Student: The target is the viral A-type inclusion protein from a Chitinophagaceae bacterium.

Target sequence: MKKIVLPLLLVIVAFACNNNHDGHKPSDKAPKTLEDSLVKDIDDGHIVGMSKMAKLHKAQQNVKRALDSIAVLPVKTQQAAAEYVAALNKAAEDLNYADFAMEKWMTEYNPDSSLNDKEKRLQYLHSEQMKVDKMKNAILNSLQKADSILQITK

Starting minibinder: SRRRRLFRIWRELYKIFEEYLLVDEDDEEEAERVFERLKRFVREHPESEQYLDYLRLPAREFFPDDPEALEEVLSRIKELKELAEEARRRR

In silico complex, binder last:
Amino acid sequence: MKKIVLPLLLVIVAFACNNNHDGHKPSDKAPKTLEDSLVKDIDDGHIVGMSKMAKLHKAQQNVKRALDSIAVLPVKTQQAAAEYVAALNKAAEDLNYADFAMEKWMTEYNPDSSLNDKEKRLQYLHSEQMKVDKMKNAILNSLQKADSILQITK
Amino acid sequence: SRRRRLFRIWRELYKIFEEYLLVDEDDEEEAERVFERLKRFVREHPESEQYLDYLRLPAREFFPDDPEALEEVLSRIKELKELAEEARRRR
């Protein structure tokens, strides 16, 4: 009954209340301040993005393997696959950028930035939340593109 | 700082765990070598205990359609948690 927990929850929500993903219900864990809220959002976004990195690195391997397989074929066959090769290269670029974006953000993020200046700290944390969101989207989009191009043929 | 150090610990813990996930299914010897490195990291960095439950997220993402592989990995995460708790109690 693995994902049935989720469908059962949807059924229960439909019976008890409109199926909502809302934060209007009393939350078990609410941040106490705006700063705490931003830190939590950043940490959650990082964890979610990081959770996809093993899959992203596997996609990088699969795209490279596909490219390498084509590169050893007869020249006429390579020419016939030129559009597919171009799509694979673009997918590799997007995966590599997403990989770089995660690494860059982890290197640059300073969780202790501006501790003595509340206004600067809030501005920094808001900016970092936006960067994490962009990074997560880059990861998700690169995976979707790679899946589409490879058609999950592994 | 403590927060910066914890951030680096999470990053390294995840890297070793990802390496474990990426080992070829047929290469049990390499899988065990990587898992031993993961256990050693957890022993050396007891602060990593707070992140071990988060490893379930990448495990589920990596094995969405392989419940046997997922169950094995989740069991390994549980083993790491027990190791971390034991190491913490000795301090």
């Amino acid at each position: 009954m693995k994902k049935i927990v989720l469908p059962l929850l949807l059924v229960i929500v439909a019976f008890a209340c409109n199926n909502n993903h809302d934060g209007h219900k009393p939350s078990d864990k609410a941040p106490k301040t705006l700063e705490d809220s931003l830190v939590k959002d950043i940490d959650d976004g990082h964890i979610v993005g990081m959770s996809k990195m093993a899959k992203l690195h596997k996609a990088q391997q699969n795209v490279k393997r596909a490219l390498d397989s084509i590169a050893v074929l007869p020249v006429k066959t390579q020419q016939a696959a030129a559009e597919y090769v171009a799509a694979l290269n673009k997918a590799a670029e997007d995966l590599n950028y997403a990989d770089f974006a995660m690494e860059k953000w982890m290197t640059e993020y300073n969780p202790d930035s501006s501790l003595n200046d509340k206004e600067k700290r809030l501005q920094y944390l808001h900016s970092e939340q936006m960067k994490v969101d962009k990074m997560k989207n880059a990861i998700l989009n690169s995976l979707q593109k790679a899946d589409s191009i490879l058609q999950i043929t592994k | 700082s403590r927060r910066r150090r914890l951030f680096r610990i999470w990053r390294e813990l995840y890297k070793i765990f990802e390496e474990y996930l990426l080992v070829d299914e047929d290469d049990e010897e390499e899988a065990e070598r990587v898992f031993e490195r993961l256990k050693r990291f957890v022993r050396e960095h007891p602060e990593s205990e707070q992140y071990l439950d988060y490893l379930r997220l990448p495990a589920r993402e990596f094995f969405p359609d392989d419940p046997e592989a997922l169950e094995e990995v989740l069991s390994r995460i549980k083993e790491l948690k027990e190791l971390a708790e034991e190491a913490r109690r000795r301090r």

Every structure here is modelled, and every verdict on binding is a prediction drawn from it rather than a measurement.

What do F62Y and P64E do to the interaction with the target?

Tutor: They are predicted to tighten it. Loop residue P64 has no stable contact, whereas E64 forms a salt bridge with target K55. On helix 3, Y62 rests against target A54 and K55, as F62 does, but misses K58 in the shifted pose. An acid plausibly suits this lysine-rich patch, though the pair alone cannot assign credit. This mutant becomes the template for further mutations.

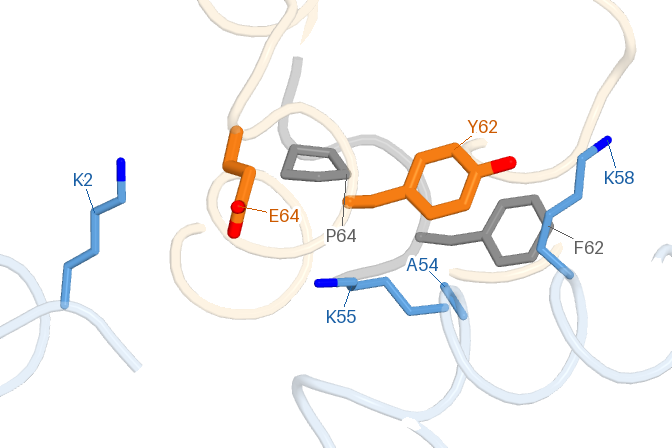
F62Y and P64E near target A54, K55 and K58, with old side chains gray, new ones orange and target residues blue. The close-ups each come from a single predicted structure, whose polar contacts are dashed; the text goes by what most predictions agree on, which may be fewer bonds.

Student: How do Q50E, D53N and L57I alter the interaction?

Tutor: They leave predicted binding about the same. On helix 3, E50 gains a salt bridge to target K25, N53 loses a faint contact with target V11, and I57 settles against target S51. The new contacts bring no clear advantage, so the template stays.

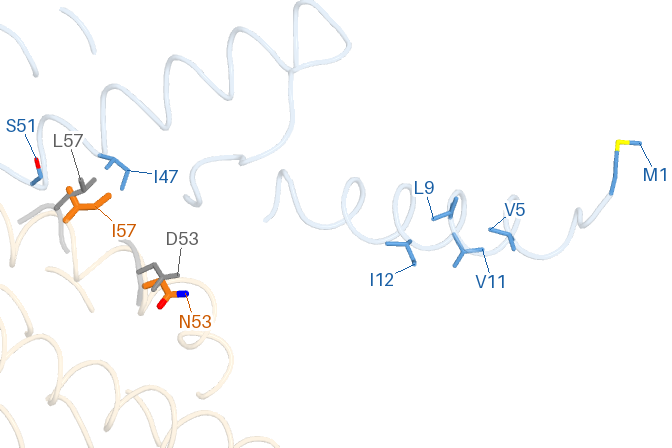
L57I and D53N, with target residues including V11, I47 and S51.

Student: What is the binding consequence of E18D?

Tutor: Enhanced binding is predicted. On helix 1, E18 lies against target M53, A54 and H57. The shorter aspartate gives up M53, keeps a hydrogen bond to H57 and adds one to the A54 backbone, so its reach may fit this spot better. D18 joins the template.

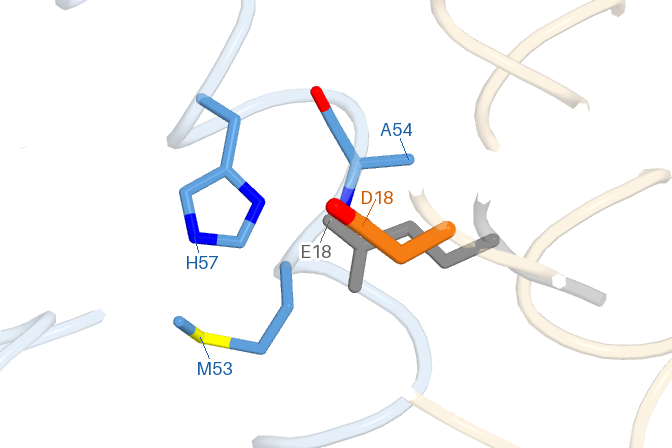
E18D beside target M53, A54 and H57.

Student: What do D24G and P58I do?

Tutor: They loosen the modelled interaction. The loop glycine loses a light touch on target K58, while I58 on helix 3 keeps proline's contact with target M50 but not S51. The binder shifts, and its D18 backbone bond and L21 contact with target A54 disappear, perhaps outweighing gains elsewhere. Neither mutation is kept.

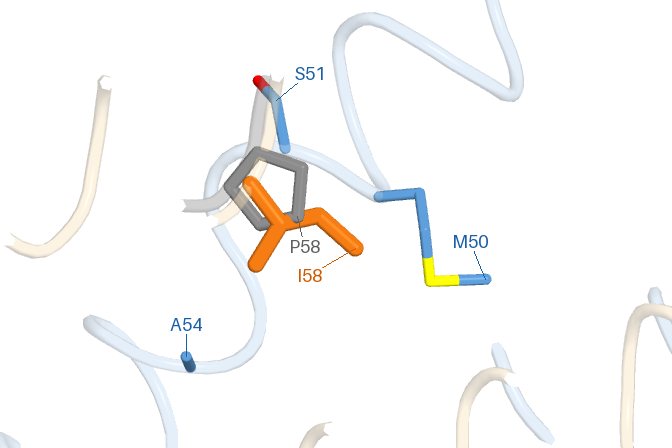
P58I beside target M50, S51 and A54.

Student: How do R2Y, L22A and Y51V change the interaction?

Tutor: It is predicted to be greatly diminished. L22 on helix 1 lies against target H57 and K58, which alanine no longer reaches. Binder positions 2 and 51 have no lasting contact before or after, so the lost leucine is the likeliest cause, though the others could affect the fold. The template stands.

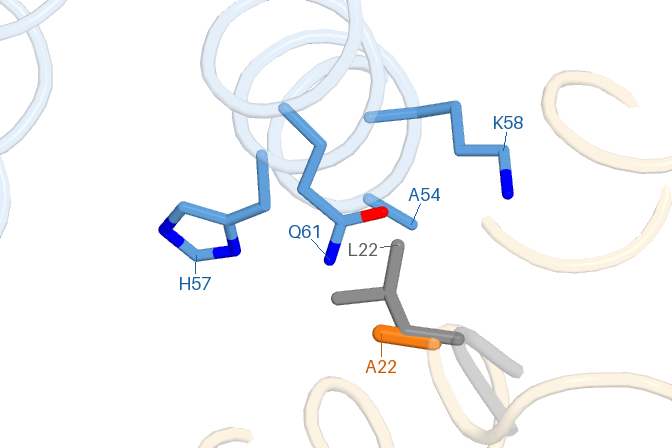
L22A near target A54, H57, K58 and Q61.

Student: What follows for binding from F7H, R60Q and Y62W?

Tutor: Sharply reduced binding is expected. F7 on helix 1 nestles against target W105, M106 and Y109. The more polar histidine hydrogen-bonds to the M106 backbone and touches Y109 and P111, but leaves W105. Binder W62 keeps tyrosine's partners and position 60 remains out of contact, which points to lost hydrophobic packing at position 7 without proving it. All are discarded.

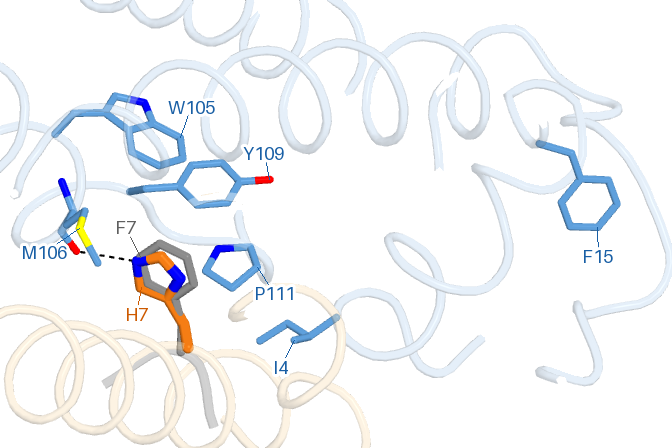
F7H with target W105, M106, Y109 and P111.

Student: What do L22M, Y51M and P58V do to the interaction?

Tutor: They loosen it greatly in the prediction. M22 keeps target H57 but trades K58 for Q61. V58 only grazes target M50 and S51, where proline sits snugly, and binder position 51 still makes no contact. The pose shifts and binder L21 leaves target A54. Shape may matter here as well as hydrophobicity, but no single mutation can be blamed, and none is kept.

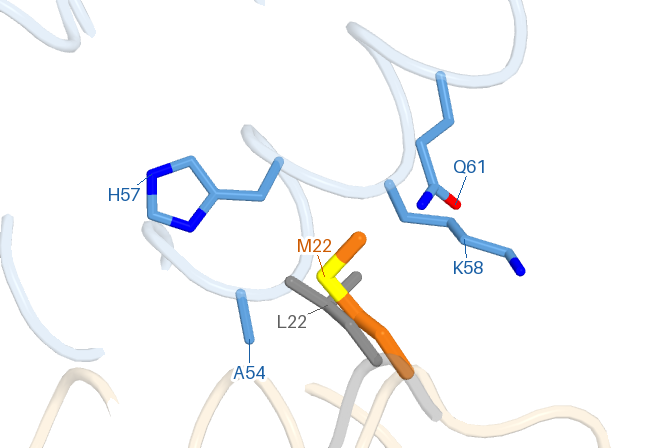
L22M near target A54, H57, K58 and Q61.

Student: How does F7V alone alter the interaction?

Tutor: The modelled interaction is greatly diminished. Valine merely brushes target M106 and loses W105 and Y109. It is still hydrophobic, so this patch appears to need the size and flat face of the ring. F7 stays.

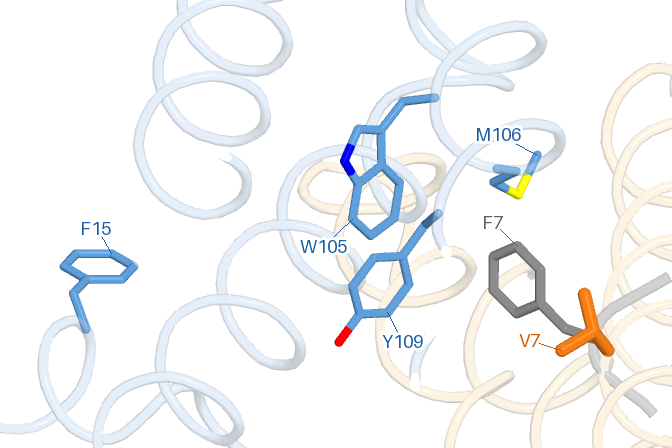
F7V with target W105, M106 and Y109.

Student: What is the consequence of L21S?

Tutor: Much weaker binding is predicted. L21 on helix 1 covers target A54, and a small polar serine would presumably give up that nonpolar contact. The mutant cannot be placed reliably on the target, so its contacts are unknown. L21 stays.

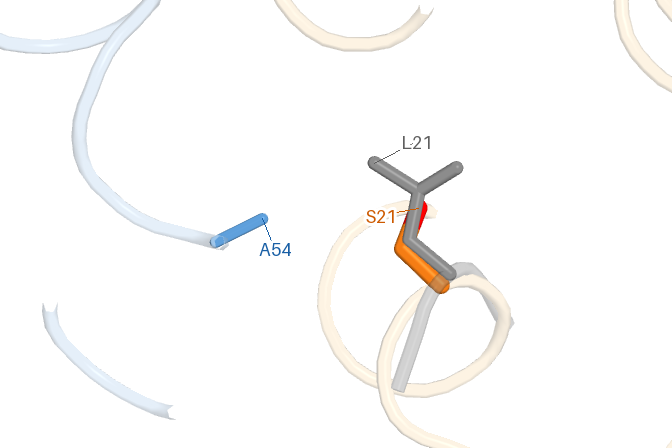
L21S near target A54, with the mutant laid onto the template's pose.

Student: What do R2F and F7N do?

Tutor: They are predicted to loosen the interaction. Binder position 2 still has no stable partner, while N7 only skims target Y109 and P111, leaving W105 and M106. Losing the phenyl ring is again the probable cause, and the template is unchanged.

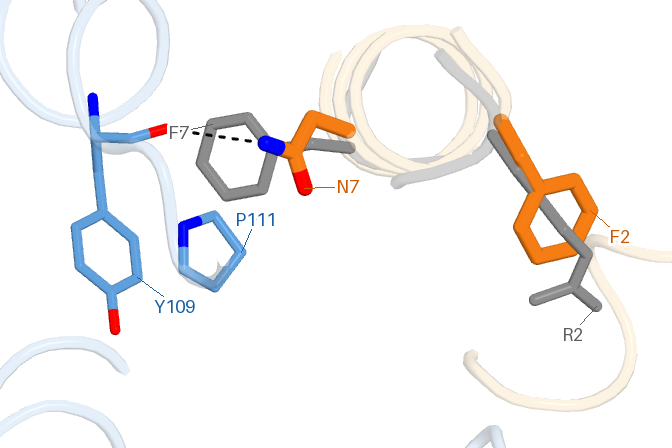
F7N and R2F with target Y109 and P111, the old binder laid onto the new pose.

Student: How does Y62F alter the interaction?

Tutor: It is essentially unaltered in the prediction. Both rings lie against target A54, K55 and K58 in this template, so the hydroxyl seems dispensable. That hints that P64E drives the first mutant's gain. The template keeps Y62.

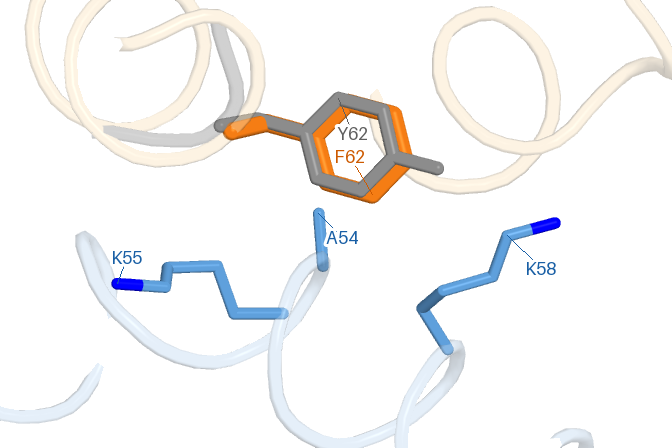
Y62F against target A54, K55 and K58.

Student: What do Y14W and Y54M mean for binding?

Tutor: Little change is predicted. On helix 1, W14 keeps target M50 but loses M53 and M106. On helix 3, Y54 contacts target L8, L10 and V11, whereas M54 meets target I47 in a shifted pose. These exchanges seem tolerated, but neither is adopted.

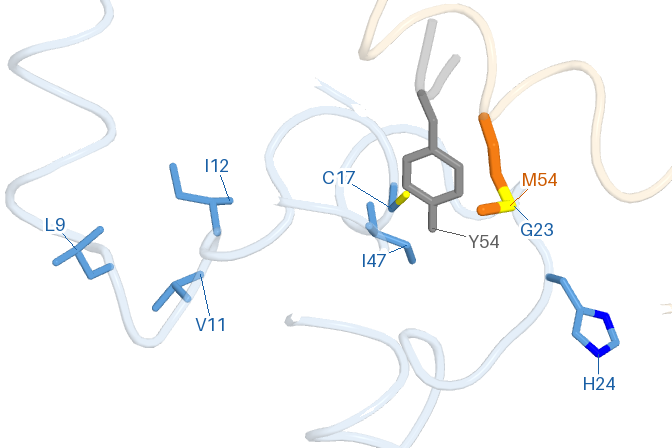
Y54M, with target residues including L9, V11 and I47.

Student: What do W10K, R11V and Y14N do to the interaction?

Tutor: They are predicted to tighten it. All lie on helix 1. K10 replaces tryptophan's hydrogen bond to target H46 with a salt bridge to D43, while still touching M50. V11 keeps target M106 but loses arginine's hydrogen bond to T107, and N14 keeps only target M50.

The pose shifts, bringing binder F7 onto target H46 and binder L22 onto target A54, while D18 loses its hydrogen bonds. The new charge pair may help, as may the room left by smaller side chains, but their contributions cannot be separated. This mutant becomes the template.

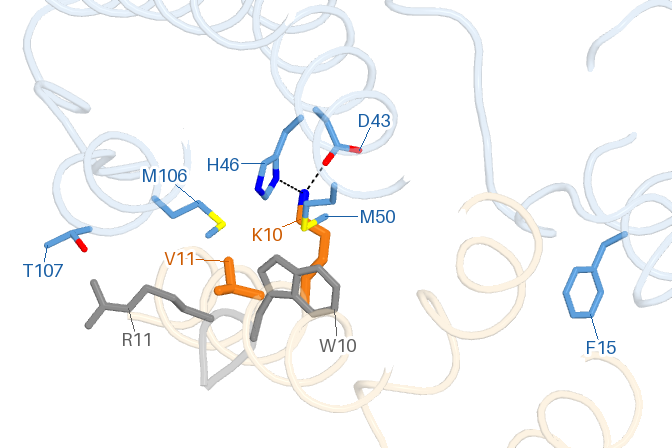
W10K and R11V with target D43, H46, M50, M106 and T107.

Student: How do R8A and P58A alter the interaction?

Tutor: Its computed strength stays about the same. On helix 1, A8 loses arginine's hydrogen bonds to the backbone of target M106 and T107. A58 sits against target S51 as proline does, so a small residue seems to fit there. The template is retained.

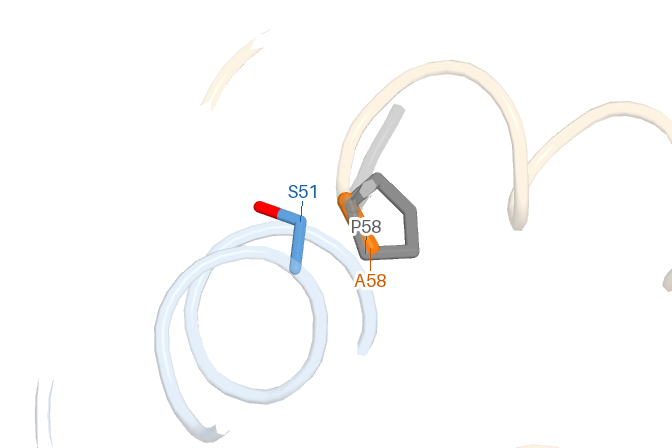
P58A beside target S51.

Student: What is the binding consequence of R8N?

Tutor: Essentially unaltered binding is expected. Asparagine also loses those backbone bonds, which suggests they add little, perhaps because water can replace them. R8 stays.

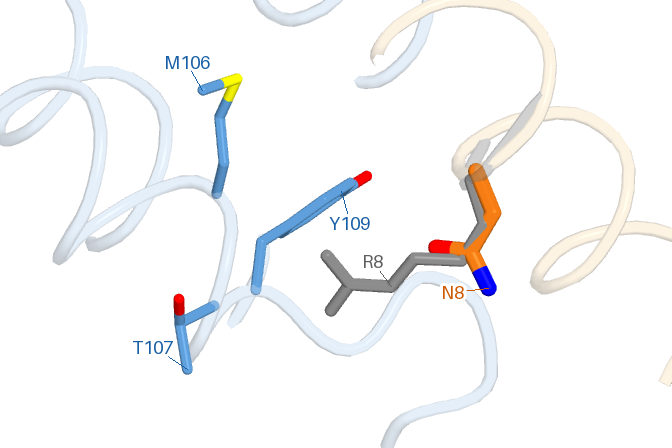
R8N near target M106, T107 and Y109.

Student: What do Y54F, L57E and E61I do?

Tutor: Nothing notable; the predicted interaction holds. On helix 3, F54 keeps target I47, and position 57 remains on the fringe. I61 swaps salt bridges with target K52 and K55 for packing against S51 and K55, which may compensate. None is carried forward.

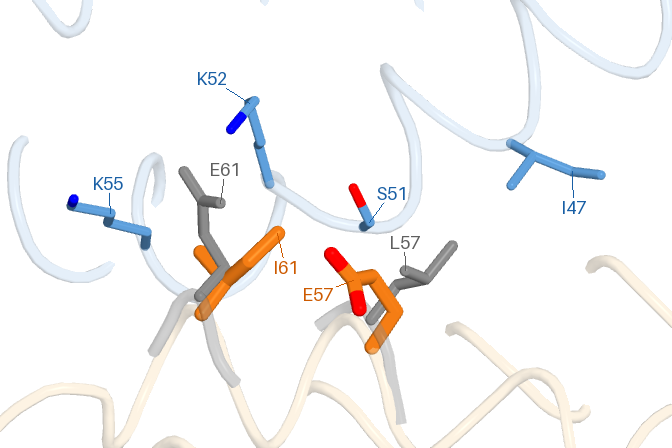
E61I and L57E with target I47, S51, K52 and K55.

Student: How do R8E and H45N change the interaction?

Tutor: They leave it much the same in the prediction. E8 loses arginine's bonds to the target backbone, and binder loop position 45 is out of contact either way. Even charge reversal seems tolerated at position 8. The template stays.

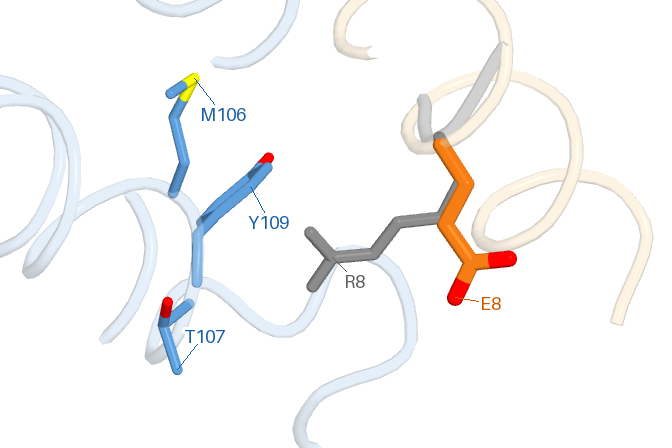
R8E near target M106, T107 and Y109.

Student: What does L57H mean for binding?

Tutor: Predicted binding is about unchanged. Leucine and histidine both just brush target I47 and S51, probably too lightly for their chemistry to matter. The template keeps L57.

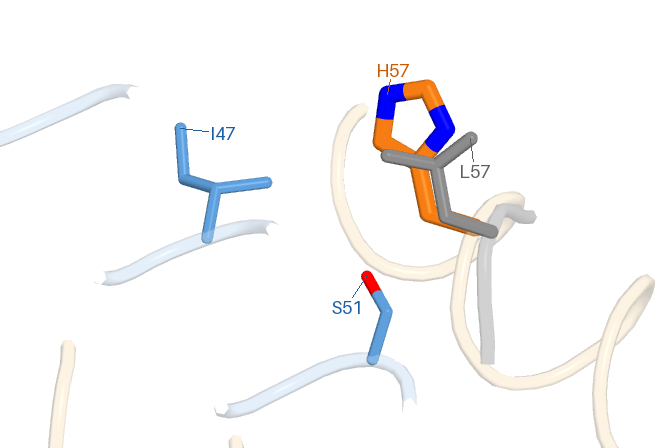
L57H near target I47 and S51.

Student: Which design is best overall?

Tutor: The template carrying W10K, R11V, Y14N, E18D, F62Y and P64E. It is predicted to bind far better than the start, and its interface is modelled with confidence.

Final sequence: SRRRRLFRIKVELNKIFDEYLLVDEDDEEEAERVFERLKRFVREHPESEQYLDYLRLPAREYFEDDPEALEEVLSRIKELKELAEEARRRR

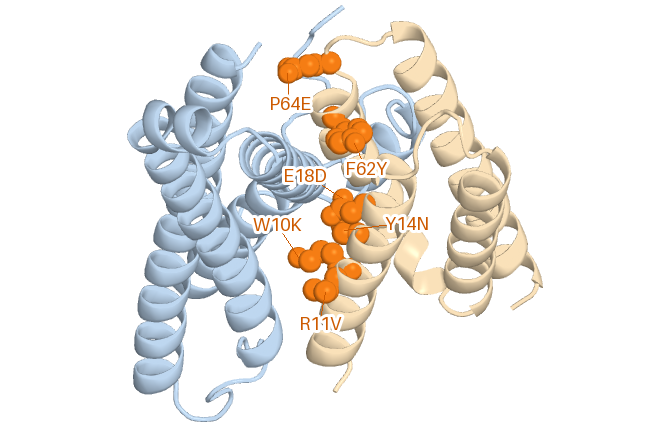
The final complex, with the target pale blue, the binder pale orange and side chains that differ from the start as orange spheres.

Student: What does this target want from a binder?

Tutor: The predictions favor hydrophobic anchors on helix 1: phenylalanine at 7 against target H46, W105, M106 and Y109, leucine at 21 on target A54, and probably leucine at 22 against target H57 and K58. They also favor a short acid at 18 and, as a group, lysine at 10 near target D43 with smaller residues at 11 and 14. Around target K55, they favor an acid at 64 alongside either phenylalanine or tyrosine at 62.

Binder positions 8 and 57 tolerate varied side chains. The predictions argue against smaller or more polar residues at 7 and 21. Less certainly, since those mutations come in groups, they also discourage replacing L22 or putting branched valine or isoleucine at 58, where proline or alanine fits.